# Substitutions in an antibody Fv against the potassium transporter TrkA

The target was the potassium transporter TrkA from Streptosporangiales.

Target sequence: MEITHSTIPGTGTVHHGRTRHGEQVGVVAEESGRRTLLVYDADDPDTPAHRVVLESDEADLLAELLQSRSVADRLTEIERRLAELGLG

Starting Fv, with heavy and light chains each numbered sequentially: VH: QVQLVQSGAEVKKPGSSVKVSCKASGGTFRFVLGSWVRQAPGQGLEYLGWIVPSAGLEKYNEKFKGRVTITADKSTSTAYMELSSLRSEDTAVYYCAREDLDDYEEEHKDYWGQGTMVTVSS VL: DVVMTQSPLSLPVTLGQPASISCRSSQSVLDAEGVLELYWFQQRPGQSPRRLIYKNSNRDSGVPDRFSGSGSGTDFTLKISRVEAEDVGVYYCMQLGHSPYTFGQGTKLEIK

All structures and effects on binding were computed, and none was measured.

## Round 1: heavy L101S and Y104P

Heavy L101S with Y104P lowered predicted affinity. Heavy L101 had grazed target S6, T7 and I8, and heavy Y104 had rested on target T4. Neither replacement held a contact, and heavy D103 also stopped packing against target H5 and S6, suggesting a loosened CDR-H3. The starting design remained the template.

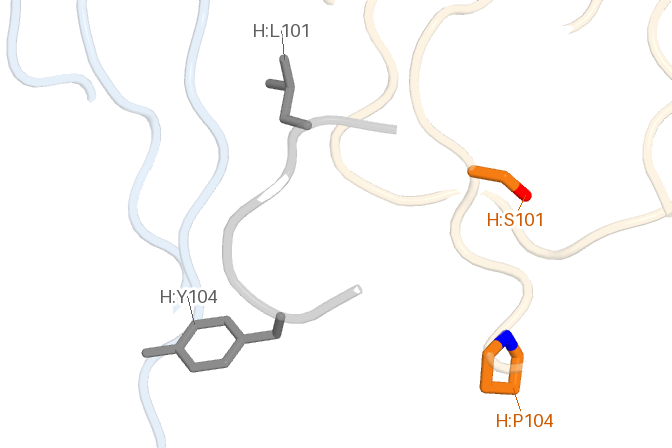
Heavy L101S and Y104P, with old side chains in gray overlaid on the new pose, new ones in orange, and no target residue (otherwise blue) near enough to draw. The close-ups each come from a single predicted structure, whose polar contacts are dashed; some don't hold up in repeat predictions, and the text doesn't count them.

## Round 2: light E37D, G97R and Y101N

Predicted affinity fell with light E37D, G97R and Y101N. The arginine formed a salt bridge to target E31, but the shorter side chains at light 37 and 101 gave up packing on target P9, and the tyrosine's hydrogen bond to the P9 backbone vanished. Enclosing this proline probably mattered more than the new charge pair.

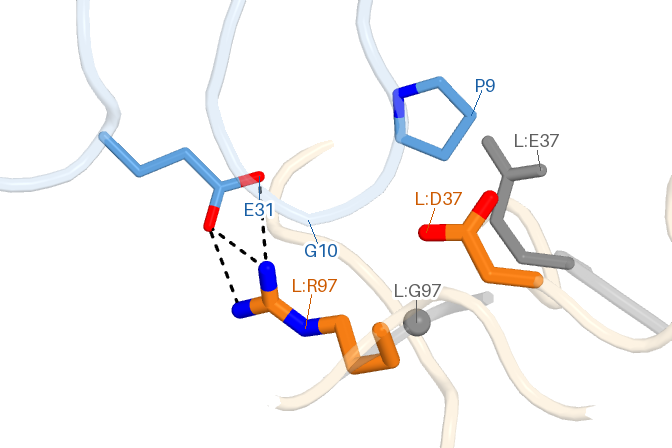
Light E37D and G97R with target P9, G10 and E31.

## Round 3: heavy W50N and Y104N

Heavy W50N and Y104N together reduced predicted affinity. The tryptophan had covered target I8 and T11, and the tyrosine target T4. Neither asparagine made a lasting contact, plausibly because a small polar amide cannot supply a ring's broad surface. A new salt bridge from heavy K59 to target E30 did not compensate.

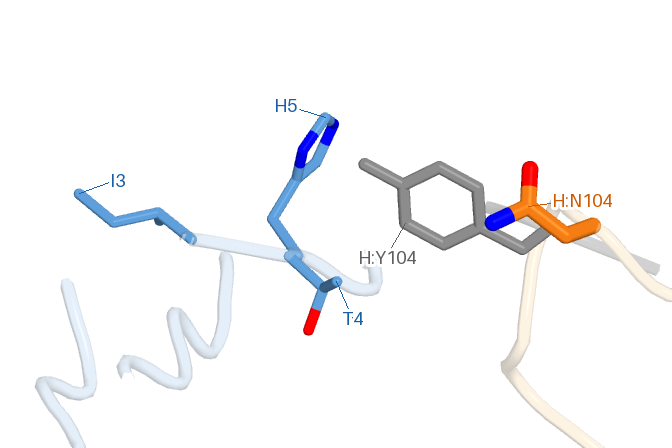
Heavy Y104N with target I3, T4 and H5.

## Round 4: heavy G56A and light A32S

Heavy G56A with light A32S left predicted affinity about level, and the template stood. Heavy 56 traded a backbone hydrogen bond to target R51 for packing against target P48. The serine kept the alanine's contact with target E31 and added a hydrogen bond.

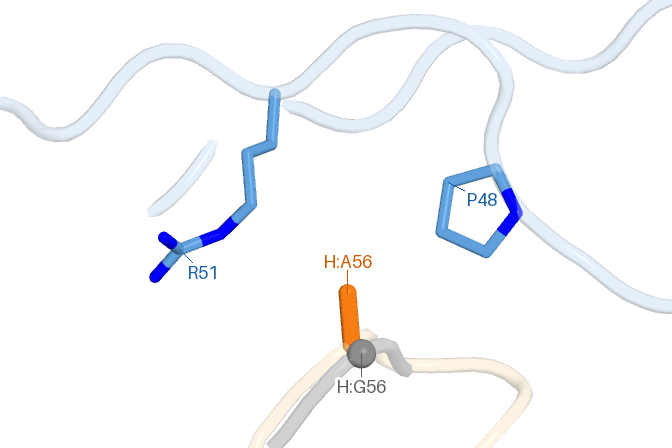
Heavy G56A with target P48 and R51.

## Round 5: light A32S and E37Q

Predicted affinity hardly moved with light A32S and E37Q, so neither was kept. The serine again bonded to target E31 without evident benefit, perhaps because water served as well. Glutamine lay against target P9 as glutamate had, suggesting that this contact did not require a charge.

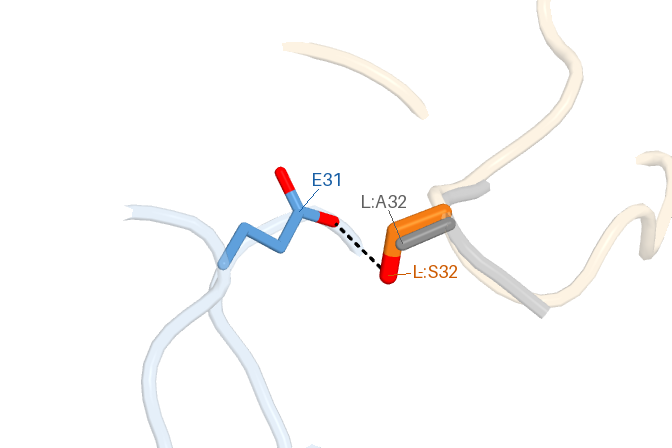
Light A32S with target E31.

## Round 6: heavy A55L and light G97L

Heavy A55L and light G97L sent predicted affinity sharply down. Heavy L55 reached target V28 as well as V14, while light 97 still only brushed target G10. Packing was lost between heavy V52 and target I8, light A32 and target E31, and light E37 and target P9. The added bulk may have shifted the overall fit.

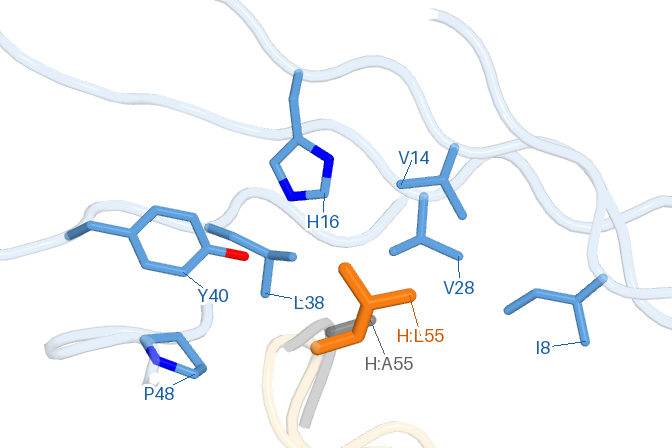
Heavy A55L among target I8, V14, V28, L38 and Y40.

## Round 7: heavy Y104N and light E33T

With heavy Y104N and light E33T, predicted affinity was essentially unchanged, as was the template. Heavy 104 left target T4, and light 33 lost a faint contact with target T13. The tyrosine thus seemed dispensable, making heavy W50N the likelier cause of the fall in round 3.

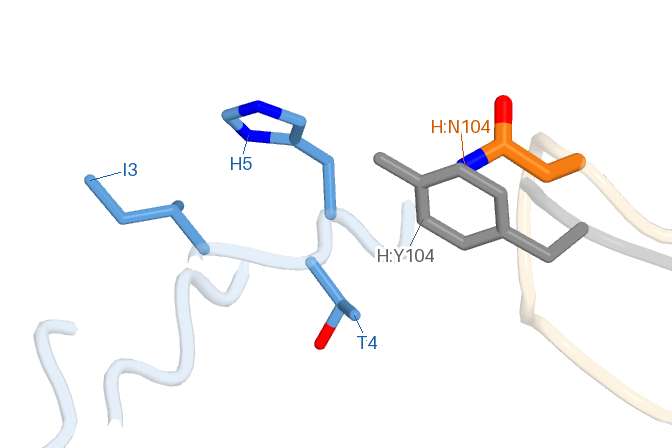
Heavy Y104N beside target I3, T4 and H5.

## Round 8: heavy S54K and Y104D, light G97N

Heavy S54K, heavy Y104D and light G97N raised predicted affinity, and all three entered the template. The lysine kept the backbone hydrogen bond to target Y40 and laid its long side chain against target H16, Y40 and D46, an aromatic and acidic patch suited to it. The other new residues scarcely met the target. Heavy F31 gained packing on target S6 and V14, although some contacts lapsed, including heavy R30's bond to target Q24. The lysine was the likeliest contributor but was not tested alone.

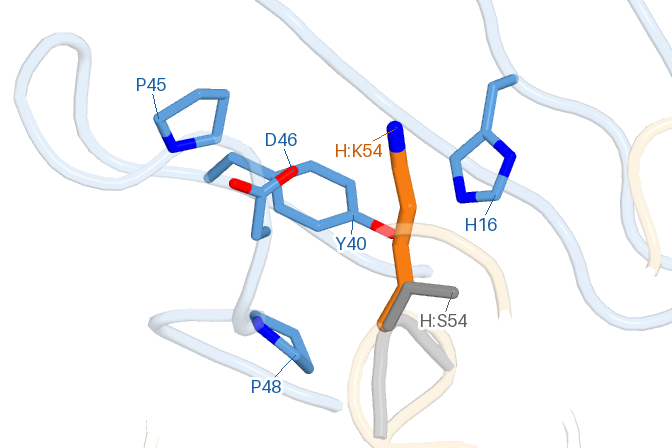
Heavy S54K with target H16, Y40, P45, D46 and P48.

## Round 9: heavy K54L and light L96H

Predicted affinity fell steeply with heavy K54L and light L96H. Heavy L54 preserved the lysine's contacts but brought no positive charge to target D46. Light H96 stayed on target P9 yet lost the backbone hydrogen bond with target G10, and light Y101 no longer packed on P9. Either the missing charge or the disturbed CDR-L3 could have been responsible.

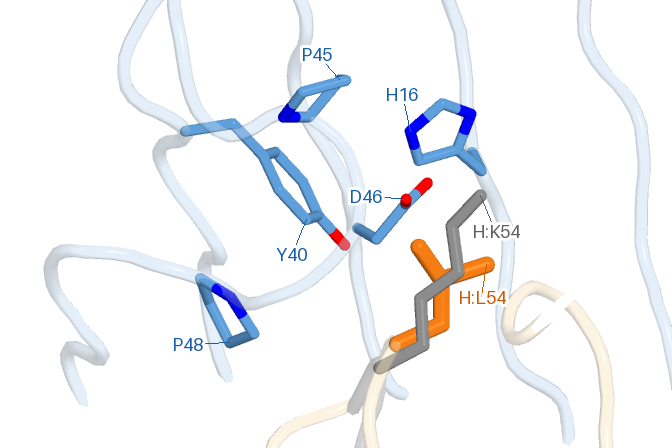
Heavy K54L with target H16, Y40, P45, D46 and P48.

## Round 10: heavy G56D and D103Y

Heavy G56D with D103Y brought predicted affinity down. The aspartate gained a salt bridge to target R51, and the tyrosine settled on target H5. However, heavy F31 lost its packing on target S6, heavy K54 its packing on target H16, and heavy K74 its salt bridge to target D46. These losses apparently outweighed the local gains.

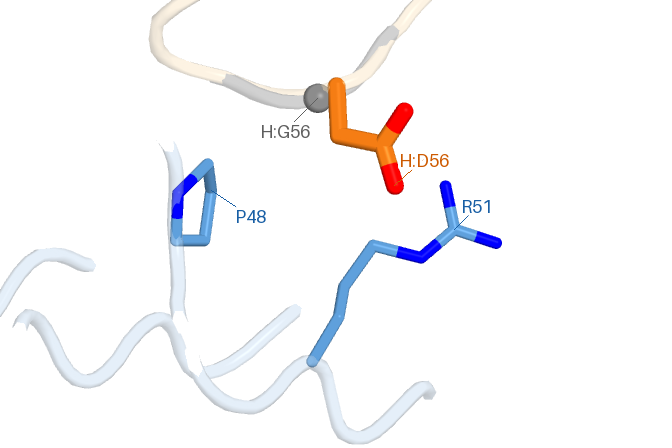
Heavy G56D with target P48 and R51.

## Round 11: heavy R30K and A55M

Predicted affinity declined with heavy R30K and A55M. Heavy 30 lost a marginal contact with target D46, while the methionine extended from target V14 to V28 and L38. Target D46 switched its salt bridge from heavy K74 to heavy K54. These contacts did not clearly explain the decline.

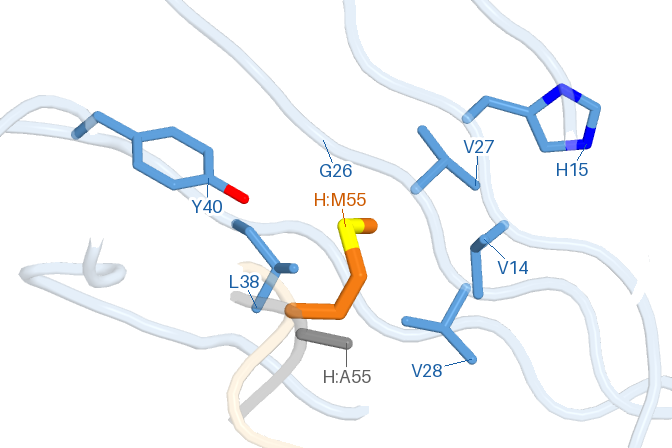
Heavy A55M among target V14, V28, L38 and Y40.

## Round 12: heavy F31L and light S99L

Predicted affinity rose with heavy F31L and light S99L, and both were carried forward. Heavy L31 gave up the ring's close packing on target S6, V14 and H16, and light L99 only skimmed target P9, G10 and T11. The benefit may have been indirect, since heavy L101 now packed against target I8 and heavy K59 formed a salt bridge with target E30.

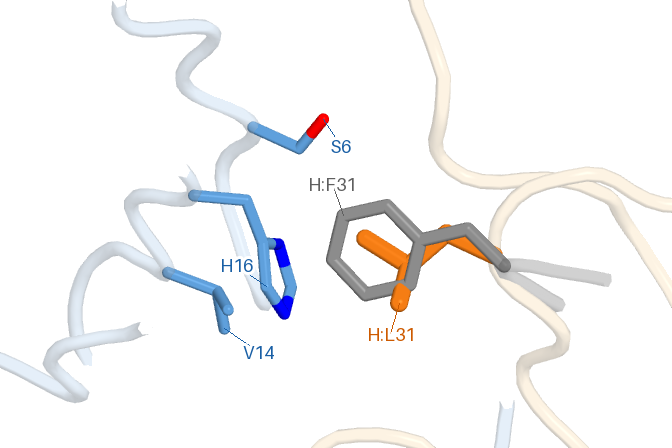
Heavy F31L with target S6, V14 and H16.

## Round 13: heavy L101F and light N97E

Heavy L101F and light N97E produced a large fall in predicted affinity. The phenylalanine spread over target S6, T7 and I8 but lost the leucine's backbone hydrogen bond to S6. The glutamate sat close to target E31, where like charges probably repelled, and light E37 stopped packing on target P9.

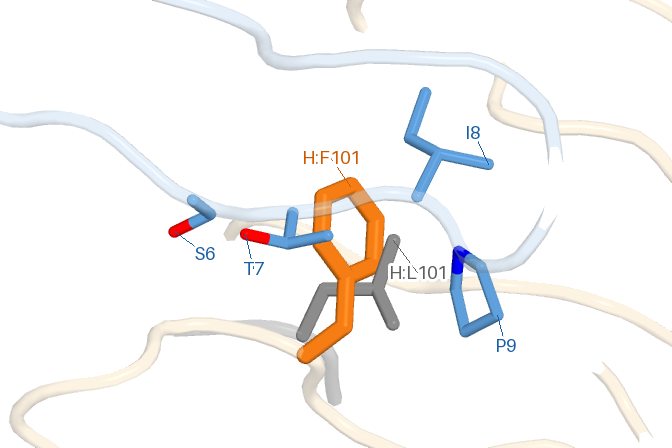
Heavy L101F with target S6, T7, I8 and P9.

## Round 14: light L96F and N97E

Light L96F with N97E cut predicted affinity sharply. The phenylalanine retained the contacts with target P9 and G10, while the glutamate again approached target E31. Heavy W50 lost packing on target T11, as did heavy L101 on target I8. Repulsion was a plausible cause shared with round 13, though never isolated.

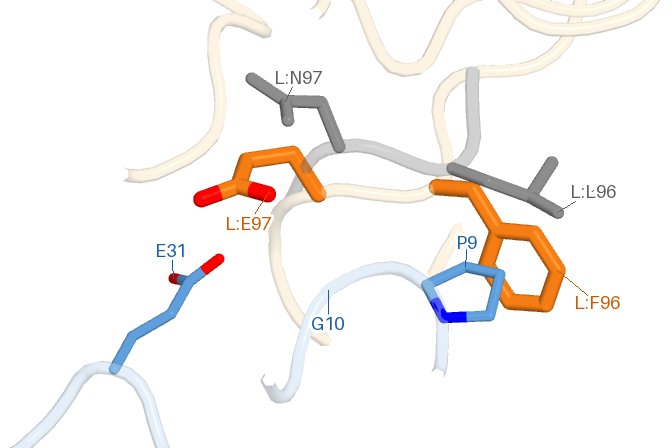
Light L96F and N97E with target P9, G10 and E31.

## Round 15: heavy A55V and L57M

Heavy A55V and L57M lifted predicted affinity and joined the template. Where alanine had met only target V14, valine also engaged target V28 and L38 and made a backbone hydrogen bond to target R51. Methionine replaced the leucine's glancing contacts with packing on V28. A compact branched residue and a flexible neighbor seemed to fill this hydrophobic strand surface without crowding it.

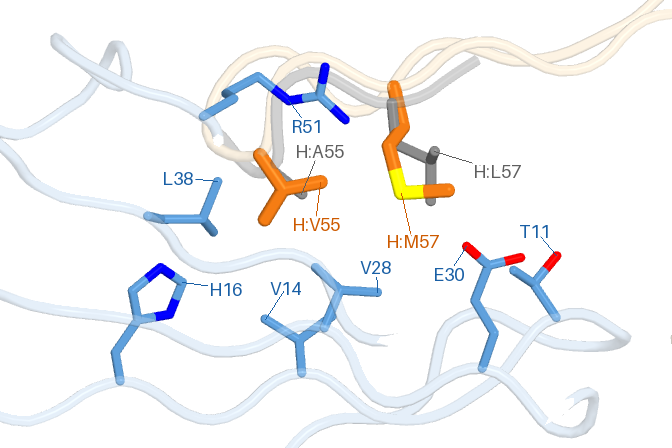
Heavy A55V and L57M among target V14, V28, E30, L38 and R51.

## Round 16: heavy V55Y and D103G, light N97D

Predicted affinity dropped far below the template's with heavy V55Y, heavy D103G and light N97D. The tyrosine reached target S6 and I8 but left V28, and adjacent heavy K54 lost its packing on target H16 and Y40 and a hydrogen bond to target Q24. The large ring may have displaced the lysine. Heavy 103 and light 97 had been only faintly in contact, though their changes could also have contributed.

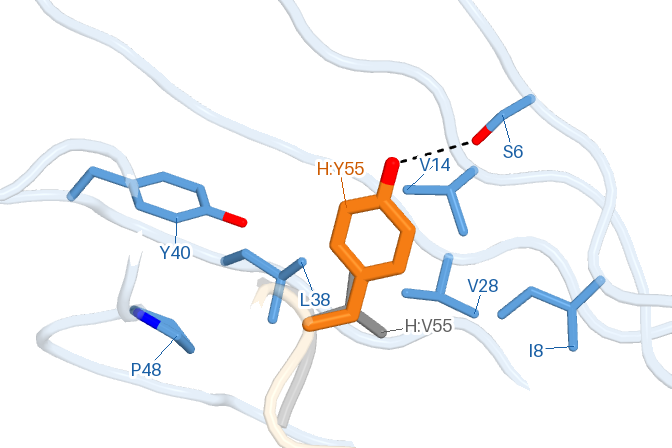
Heavy V55Y among target S6, I8, V14, V28, L38 and Y40.

## Round 17: heavy D103I, light E33Q and Y101F

Heavy D103I with light E33Q and Y101F lowered predicted affinity. The isoleucine found no stable partner, and light 33 lost the hydrogen bonds to target H5 and T7 that it made in this template. Light F101 still lay on target P9 but lacked the hydroxyl that had bonded to its backbone, and light E37's packing there lapsed. The missing hydrogen bonds were a likely cause.

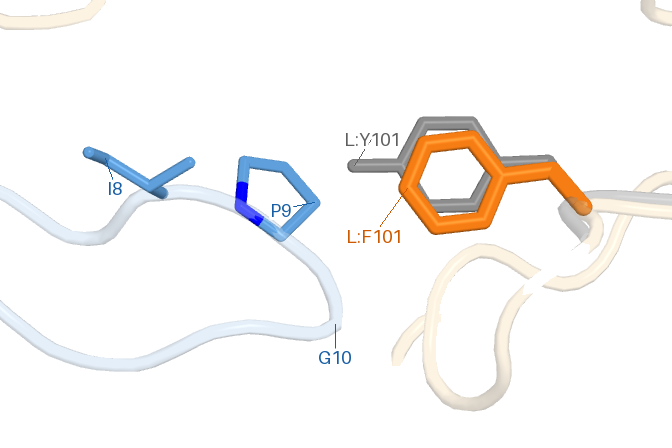
Light Y101F with target I8, P9 and G10.

## The final design

The template from round 15 was the best overall, with predicted affinity far above the start and a confidently modelled interface. It carried heavy F31L, S54K, A55V, L57M and Y104D, plus light G97N and S99L.

Final Fv: VH: QVQLVQSGAEVKKPGSSVKVSCKASGGTFRLVLGSWVRQAPGQGLEYLGWIVPKVGMEKYNEKFKGRVTITADKSTSTAYMELSSLRSEDTAVYYCAREDLDDDEEEHKDYWGQGTMVTVSS VL: DVVMTQSPLSLPVTLGQPASISCRSSQSVLDAEGVLELYWFQQRPGQSPRRLIYKNSNRDSGVPDRFSGSGSGTDFTLKISRVEAEDVGVYYCMQLNHLPYTFGQGTKLEIK

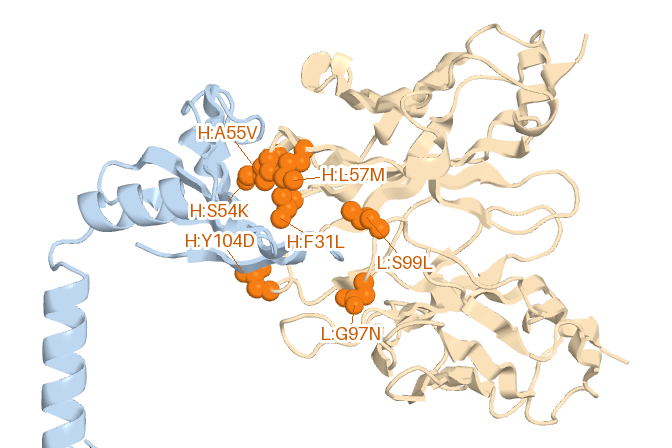
The final complex, with the target in pale blue, the binder in pale orange and side chains that differ from the start as orange spheres.

## What the predictions favored

Substitutions always came in groups, so preferences at single positions were inferred. Against the target's strands, the predictions favored tryptophan at heavy 50 over target I8 and T11, compact valine at heavy 55 on target V14, V28 and L38, methionine at heavy 57 on V28, and leucine at heavy 101 on I8. Lysines at heavy 54 and 74 suited the region around the target's acidic D44 and D46.

At target P9 and G10, they favored leucine at light 96 with its backbone bond intact, tyrosine at light 101, and glutamate or glutamine at light 37. Glutamate at light 33 supplied hydrogen bonds to target H5 and T7.

They disfavored residues larger than valine at heavy 55, acidic residues at light 97, and new contacts gained at the expense of those around target I8, P9 and D46.